Designing a minibinder against a DUF4351 protein from Lautropia

How can a small protein grip a surface that is part oily and part charged? That is the problem posed by the DUF4351 domain-containing protein from Lautropia, whose helices present nonpolar side chains alongside acidic and basic ones. Burying nonpolar surface generally pays, while taking water away from a charge carries a cost.

The target sequence: MGAFTQRWLEQGRQEGIRQGVQQGILQGRESGREEGIQLGEERGRQEGIQLGAERTQRRILAKLLVSRFGPLDTVTEQRLQQASLEQMDRWTDQALTAQRLDEVFRLQ

The starting minibinder: PSEEERLEAILAEMIIEEFLEAIVEAVEKGDRRAALRLFDALVPFVLKMELLAEERARRRRRAGSGDDPDDERRRRRRR

Predicted structure:
Amino acid sequence: MGAFTQRWLEQGRQEGIRQGVQQGILQGRESGREEGIQLGEERGRQEGIQLGAERTQRRILAKLLVSRFGPLDTVTEQRLQQASLEQMDRWTDQALTAQRLDEVFRLQ
Amino acid sequence: PSEEERLEAILAEMIIEEFLEAIVEAVEKGDRRAALRLFDALVPFVLKMELLAEERARRRRRAGSGDDPDDERRRRRRR
């Protein structure tokens, strides 16, 4: 279990709960306009909690690979785009020790 | 984007590049522990910067819609 990733995700989840309570209070004021704004903010929050963290780790892993091995080809970028959190954690560990790009993606 | 926001983005990019350089240097020295610690510190920093940039962009879009020409036209007409 990745303690750092779990702590950051837990922080984001707690913030989402608080925003949900605020949304309920605001419903007693104005209906259509504020509901649309709150729904858009809630969607962005959920994306930030889960999709944002995965996207950020993926982006930084890609930057690390470019810094070490040069520009990535399309196949490698697609592989990163489709990676699970477990694959990204594994590939991050391998990118921190590998001497060649192909070693990063080997099954270990 | 304001001048302060542009300066913040430049500083954030410089910090990201310094982290990446330090990570690569640690890897080349075989110091995996330092490389991993730097990587784990970089991810939440970049996430915060991305979320802040997205929120500011959304505010600029709302502000553009909220500043209606009607208010500006009324002020220009003057009585």

All structures and binding effects here are computed predictions, and none is measured. At the start, binder helix 1 lies against target Lys63, Leu64 and Arg68, while helix 2 reaches from target Gly52 and Ile60 across to Leu96 and Thr97. Each mutant is compared with its parent, the best design so far. Target residues are identified as such, and all others belong to the binder.

What does L47F do in helix 2?

Result: Predicted binding is improved. Leu47 rests on target Gly52, Ala53 and Thr56, and Phe47 keeps these neighbors while also reaching target Ile49. The small glycine and alanine probably leave room for a broad ring. This mutant becomes the parent.

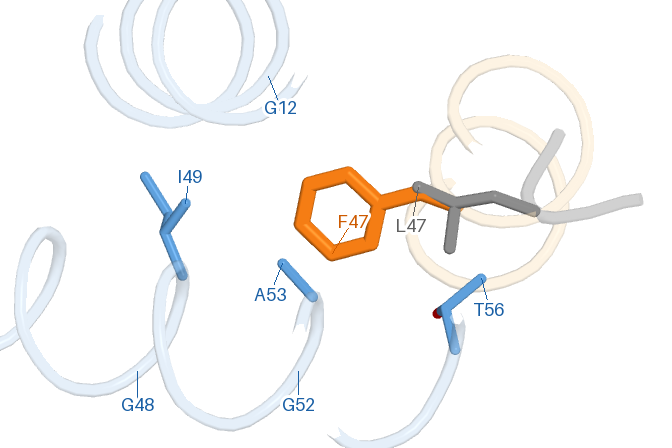
L47F, with the old side chain in gray, the new one in orange, and target residues including Ile49, Gly52, Ala53 and Thr56 in blue. Dashes in these pictures mark polar contacts in a single prediction; some don't hold up in repeat predictions, and the text doesn't count them.

How do V24E, E50N and R62S fare together?

Result: The mutant is strongly disfavored by the calculation, and its placement on the target is uncertain. In the parent, Val24 touches target Ser67, Glu50 hydrogen-bonds to target Thr56 and pairs with target Arg59, and Arg62 has no regular partner. Asparagine cannot keep that salt bridge, which may account for part of the loss.

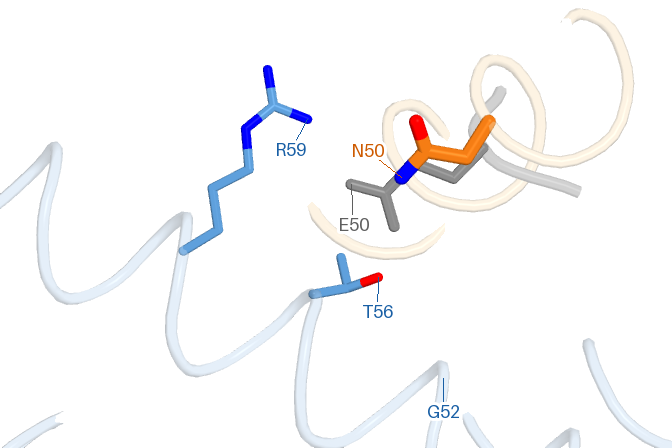
E50N, overlaid on the parent's pose, with target Gly52, Thr56 and Arg59.

What about E17T, F39N and E50S?

Result: Predicted binding is greatly reduced, and no reliable complex emerges. Glu17 has no consistent contact in the parent, but Phe39 nestles among target Phe4, Ile60, Leu64 and Thr92. A small polar amide seems ill suited there, and Ser50 gives up the charge facing target Arg59. Either or both could be responsible.

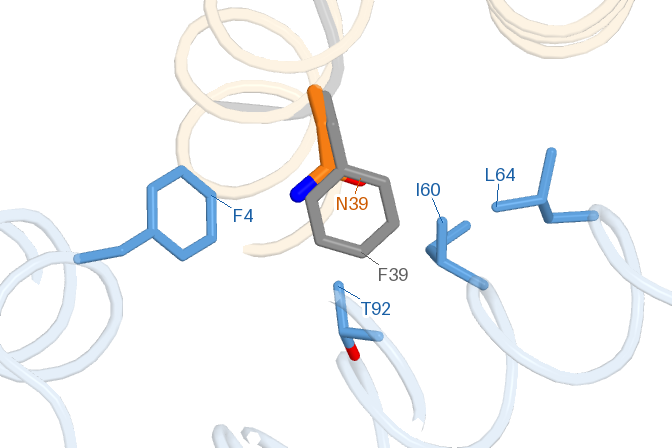
F39N, overlaid on the parent's pose, with target Phe4, Ile60, Leu64 and Thr92.

What follows from I23T in helix 1?

Result: The mutant underperforms in silico. Both side chains only graze target Leu64 and Leu96, but the binder moves, and Glu13 loses its salt bridges to target Arg59 and Lys63. Isoleucine may help position the helix in a way that the smaller, more polar threonine cannot.

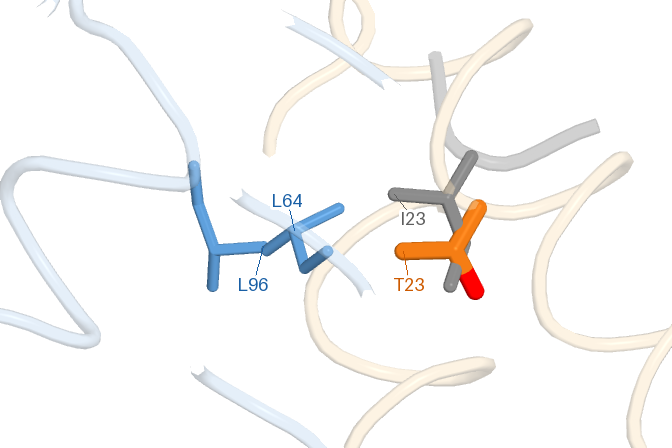
I23T beside target Leu64 and Leu96.

How does the design respond to V24K, A35L and R62I?

Result: The combination is predicted to be highly deleterious, leaving no dependable binding geometry. Lysine puts a charge where Val24 meets target Ser67, and leucine adds bulk where Ala35 brushes target Leu96. Arg62 is outside the parent's interface. Crowding or misplaced charge is plausible, but the effects cannot be separated.

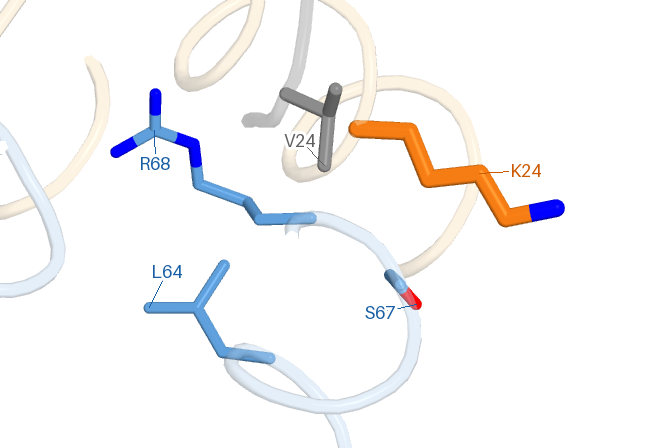
V24K, overlaid on the parent's pose, with target Leu64, Ser67 and Arg68.

What happens with L36R, V46A and R77A?

Result: This mutant outperforms the parent in silico. Arg36 retains leucine's contact with target Leu96 and adds salt bridges to target Asp89 and Asp93, a setting that suits a hydrocarbon stem with a positive tip. Ala46 gives up valine's contact with target Thr56 but still meets target Ile60, and Phe39 now reaches target Leu61. Position 77 has no steady partner either way. The salt bridges are a likely contributor, though no substitution is tested alone here. All three are carried forward.

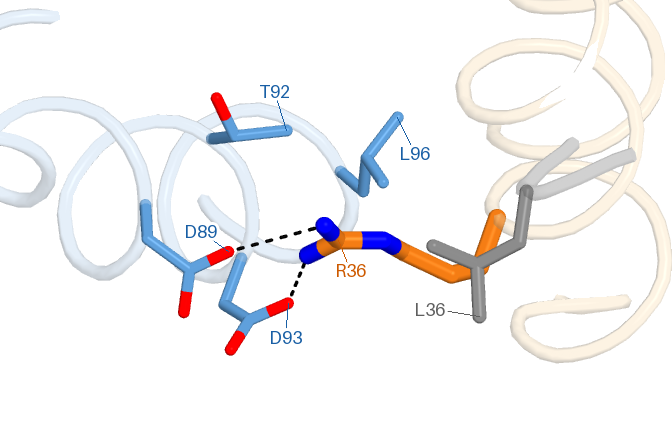
L36R with target Asp89, Thr92, Asp93 and Leu96.

What does the charge reversal E50R do?

Result: Predicted binding is reduced. The hydrogen bond to target Thr56 and the salt bridge to target Arg59 disappear, and Arg50 sits near target Arg55, where repulsion is likely. Phe39 also loses touch with target Leu61. This basic patch appears to prefer an acidic partner.

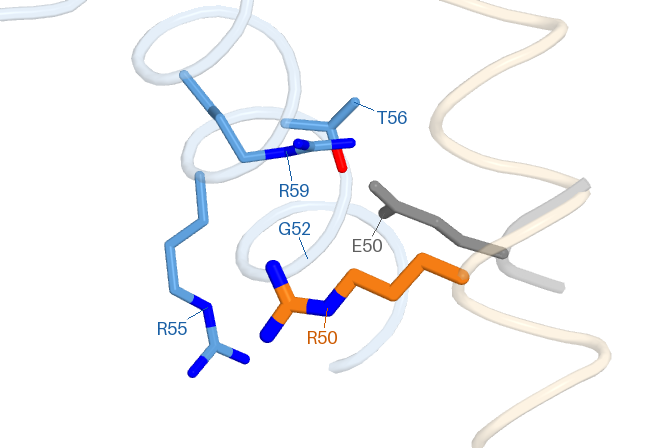
E50R with target Gly52, Arg55, Thr56 and Arg59.

How do L20T, I23N and A35L act together?

Result: The calculation strongly disfavors them and cannot place the binder with confidence. In the parent, Leu20 lies against target Lys63 and Leu64, while Ile23 and Ala35 skim target Leu96. Two polar replacements probably erode the nonpolar face of helix 1. A35L has now appeared in two poorly performing mutants, but its own effect is unknown.

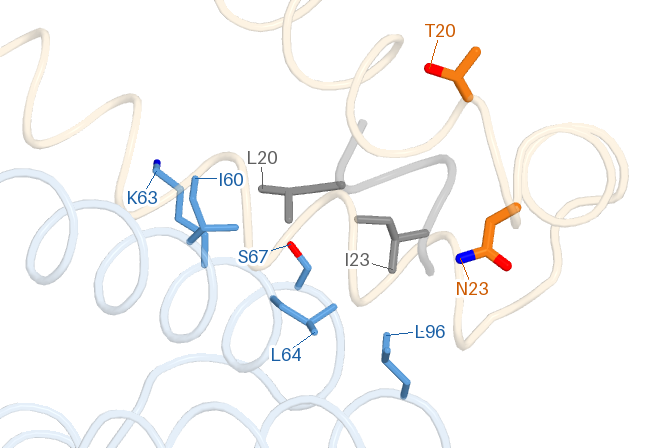
L20T and I23N, overlaid on the parent's pose, with target Ile60, Lys63, Leu64, Ser67 and Leu96.

What is the effect of A46L?

Result: The mutant underperforms by a wide margin in silico. Leu46 keeps alanine's contact with target Ile60 and adds target Thr56, while Glu50 stops packing against that threonine. Leucine may crowd its neighbor one helical turn away, although the contacts hardly explain so large a loss.

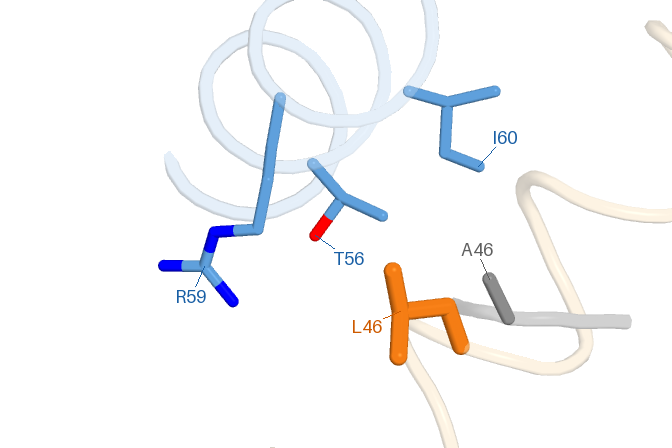
A46L with target Thr56, Arg59 and Ile60.

And E13L, in helix 1?

Result: The substitution is predicted to be deleterious. Glu13 pairs with target Arg59 and Lys63, whereas Leu13 finds no lasting partner. The negative charge is presumably what ties this part of the helix to the target.

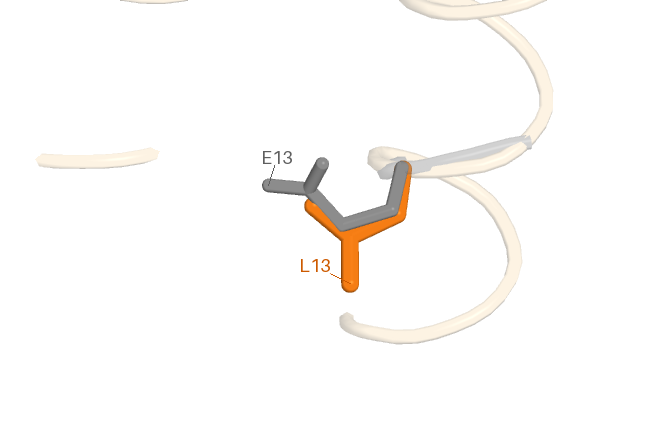
E13L, with the parent overlaid on the mutant's pose and no target residue near enough to draw.

What comes of R36N, F39S and R58A?

Result: Predicted binding is reduced. The binder shifts, and Asn36, lacking the bridges to target Asp89 and Asp93, only brushes target Leu96. Ser39 meets that same leucine in place of the ring's contacts with target Ile60, Leu61, Leu64 and Thr92. Position 58 stays out of contact, so the two shortened interface side chains are the likelier causes.

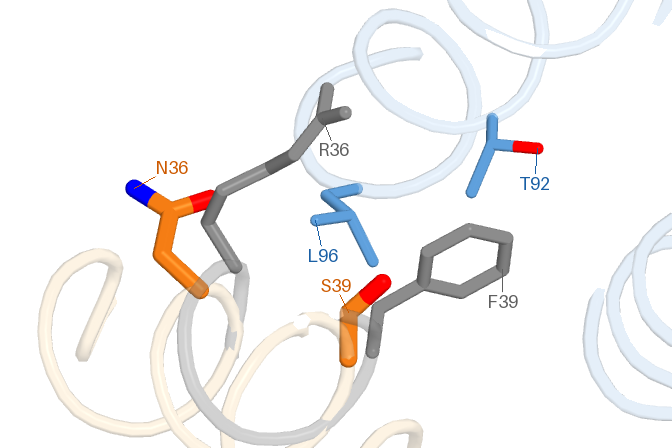
F39S and R36N with target Thr92 and Leu96, the parent overlaid on the mutant's pose.

How does R61A compare?

Result: Predicted binding is essentially unchanged. Neither Arg61 nor Ala61 engages the target steadily. A salt bridge appears between Glu54 and target Arg55 without evident benefit, and the parent is retained.

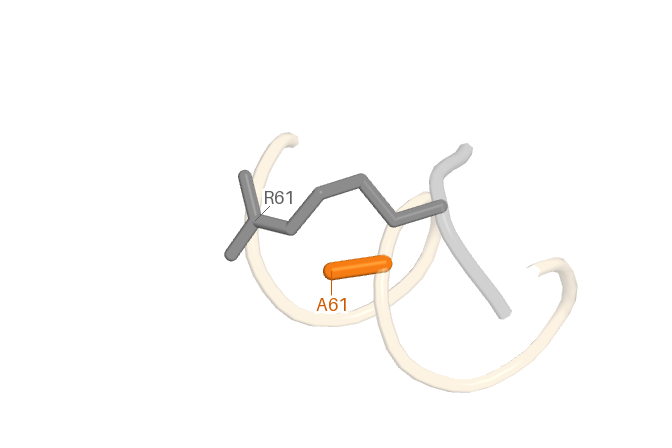
R61A, with the parent overlaid on the mutant's pose and no target residue in drawing range.

What does I15P do in helix 1?

Result: It is predicted to be severely deleterious. Neither residue holds a target contact, yet the binder moves and Glu50 no longer packs against target Thr56. Proline lacks the backbone hydrogen needed in the middle of a helix, so distortion of the binder is a reasonable inference.

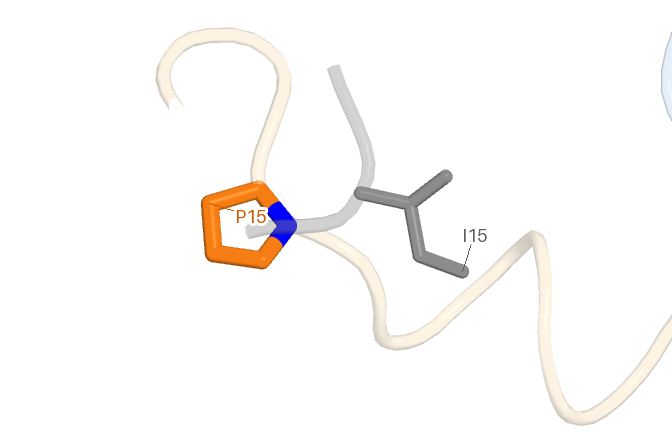
I15P, with the parent overlaid on the mutant's pose and no target residue close enough to show.

What about R32T, near the start of helix 2?

Result: The substitution is predicted to be neutral and is not kept. Threonine rests on target Thr97 just as arginine does, suggesting that a long, charged side chain is unnecessary here.

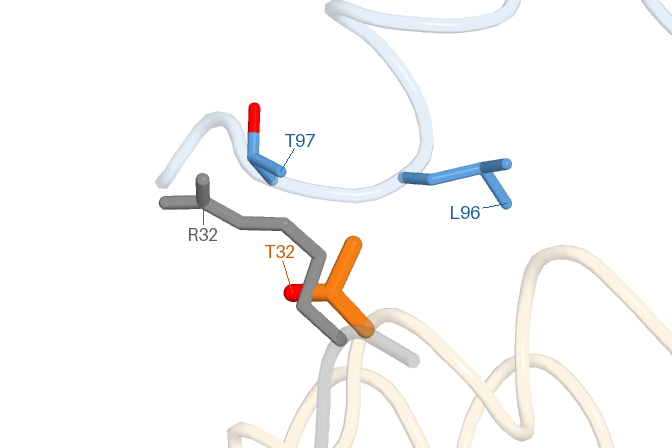
R32T beside target Leu96 and Thr97.

What does R32P do at the same position?

Result: It is favored by the calculation. Pro32 preserves the contact with target Thr97, while the binder resettles and Ala35 comes to rest on target Leu96. Proline is often comfortable in a helix's first turn, and since threonine brings no gain, its rigid ring may be what helps. This mutant becomes the parent.

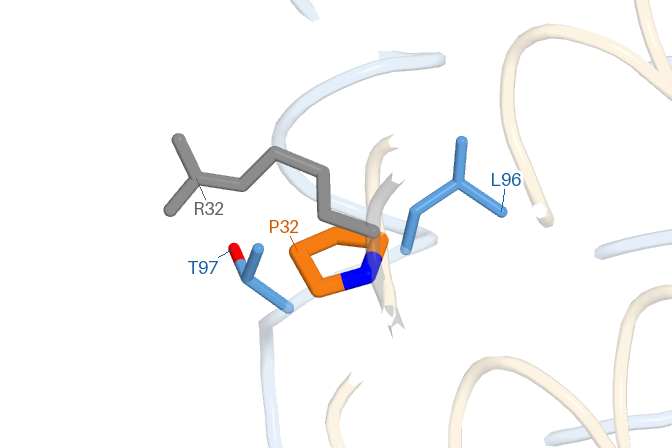
R32P with target Leu96 and Thr97, the earlier binder overlaid on the mutant's pose.

How do I15V, E54L and R78Q fare?

Result: Predicted binding is about the same, and the parent stays. Val15 loses a glancing contact with target Ile17, Leu54 trades a salt bridge to target Arg55 for a light touch, and position 78 remains unengaged. Unless opposing effects cancel, these contacts matter little.

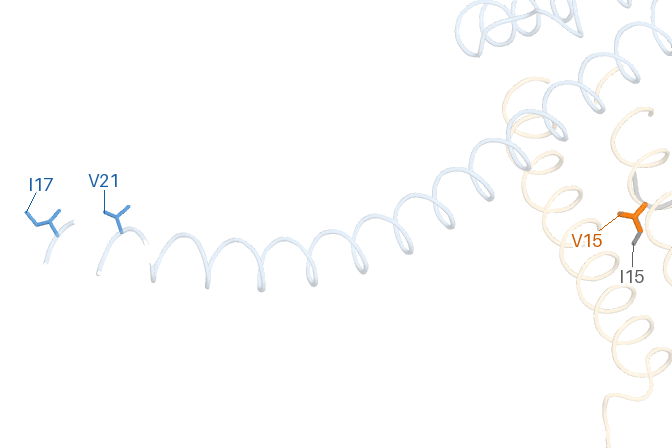
I15V with target Ile17 and Val21.

What happens with R36A?

Result: The mutant underperforms in silico. Arg36 bridges to target Asp89 and Asp93 and lies along target Thr92 and Leu96, whereas alanine scarcely reaches that leucine. The binder shifts, with Val24 gaining target Ser67 and Ala35 losing target Leu96. This single substitution supports a contribution from the arginine itself.

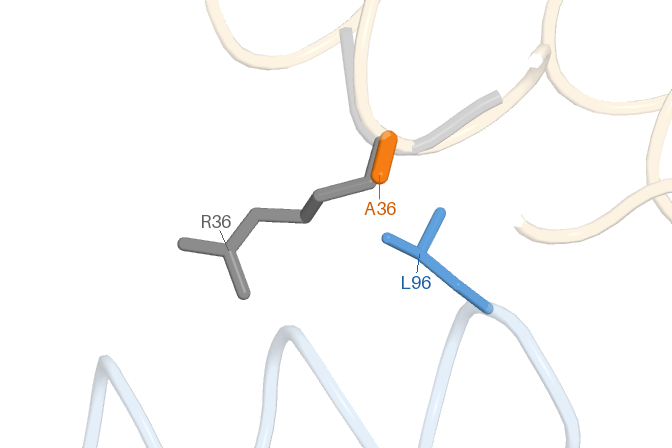
R36A with target Leu96, the parent overlaid on the mutant's pose.

The best design carries R32P, L36R, V46A, L47F and R77A. Its predicted binding is greatly improved over the start, and its interface is modelled with confidence.

Its sequence: PSEEERLEAILAEMIIEEFLEAIVEAVEKGDPRAARRLFDALVPFAFKMELLAEERARRRRRAGSGDDPDDERRRRARR

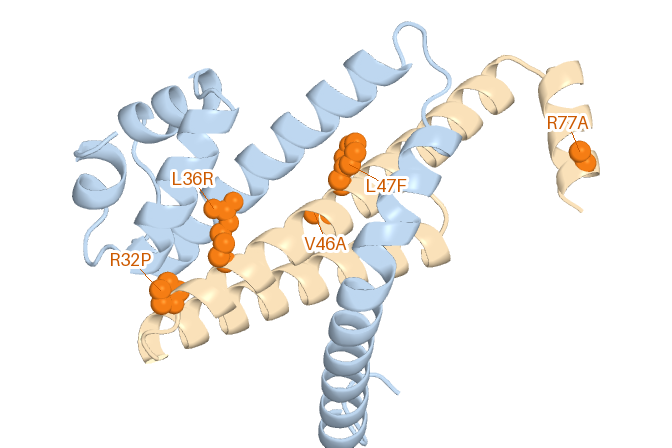
The whole final complex, with the target in pale blue, the binder in pale orange and side chains that differ from the start as orange spheres.

What, then, does this target want from a binder? The predictions favor a nonpolar center, with Leu20, Phe39, Leu42 and Val43 covering the area around target Ile60 and Leu64, supported by Ile23. They favor an aromatic ring at position 47 over target Gly52 and Ala53, a small side chain at 46, and proline at 32. Around this center they favor complementary charges: Glu13 and Glu50 toward the patch formed by target Arg59 and Lys63, and Arg36 toward target Asp89 and Asp93.

They disfavor removing the charge at binder position 13 or 36, reversing it at 50, and placing leucine at 46, threonine at 23 or proline at 15. Small polar residues at 20 and 39 also look unfavorable, although that evidence comes only from combined substitutions.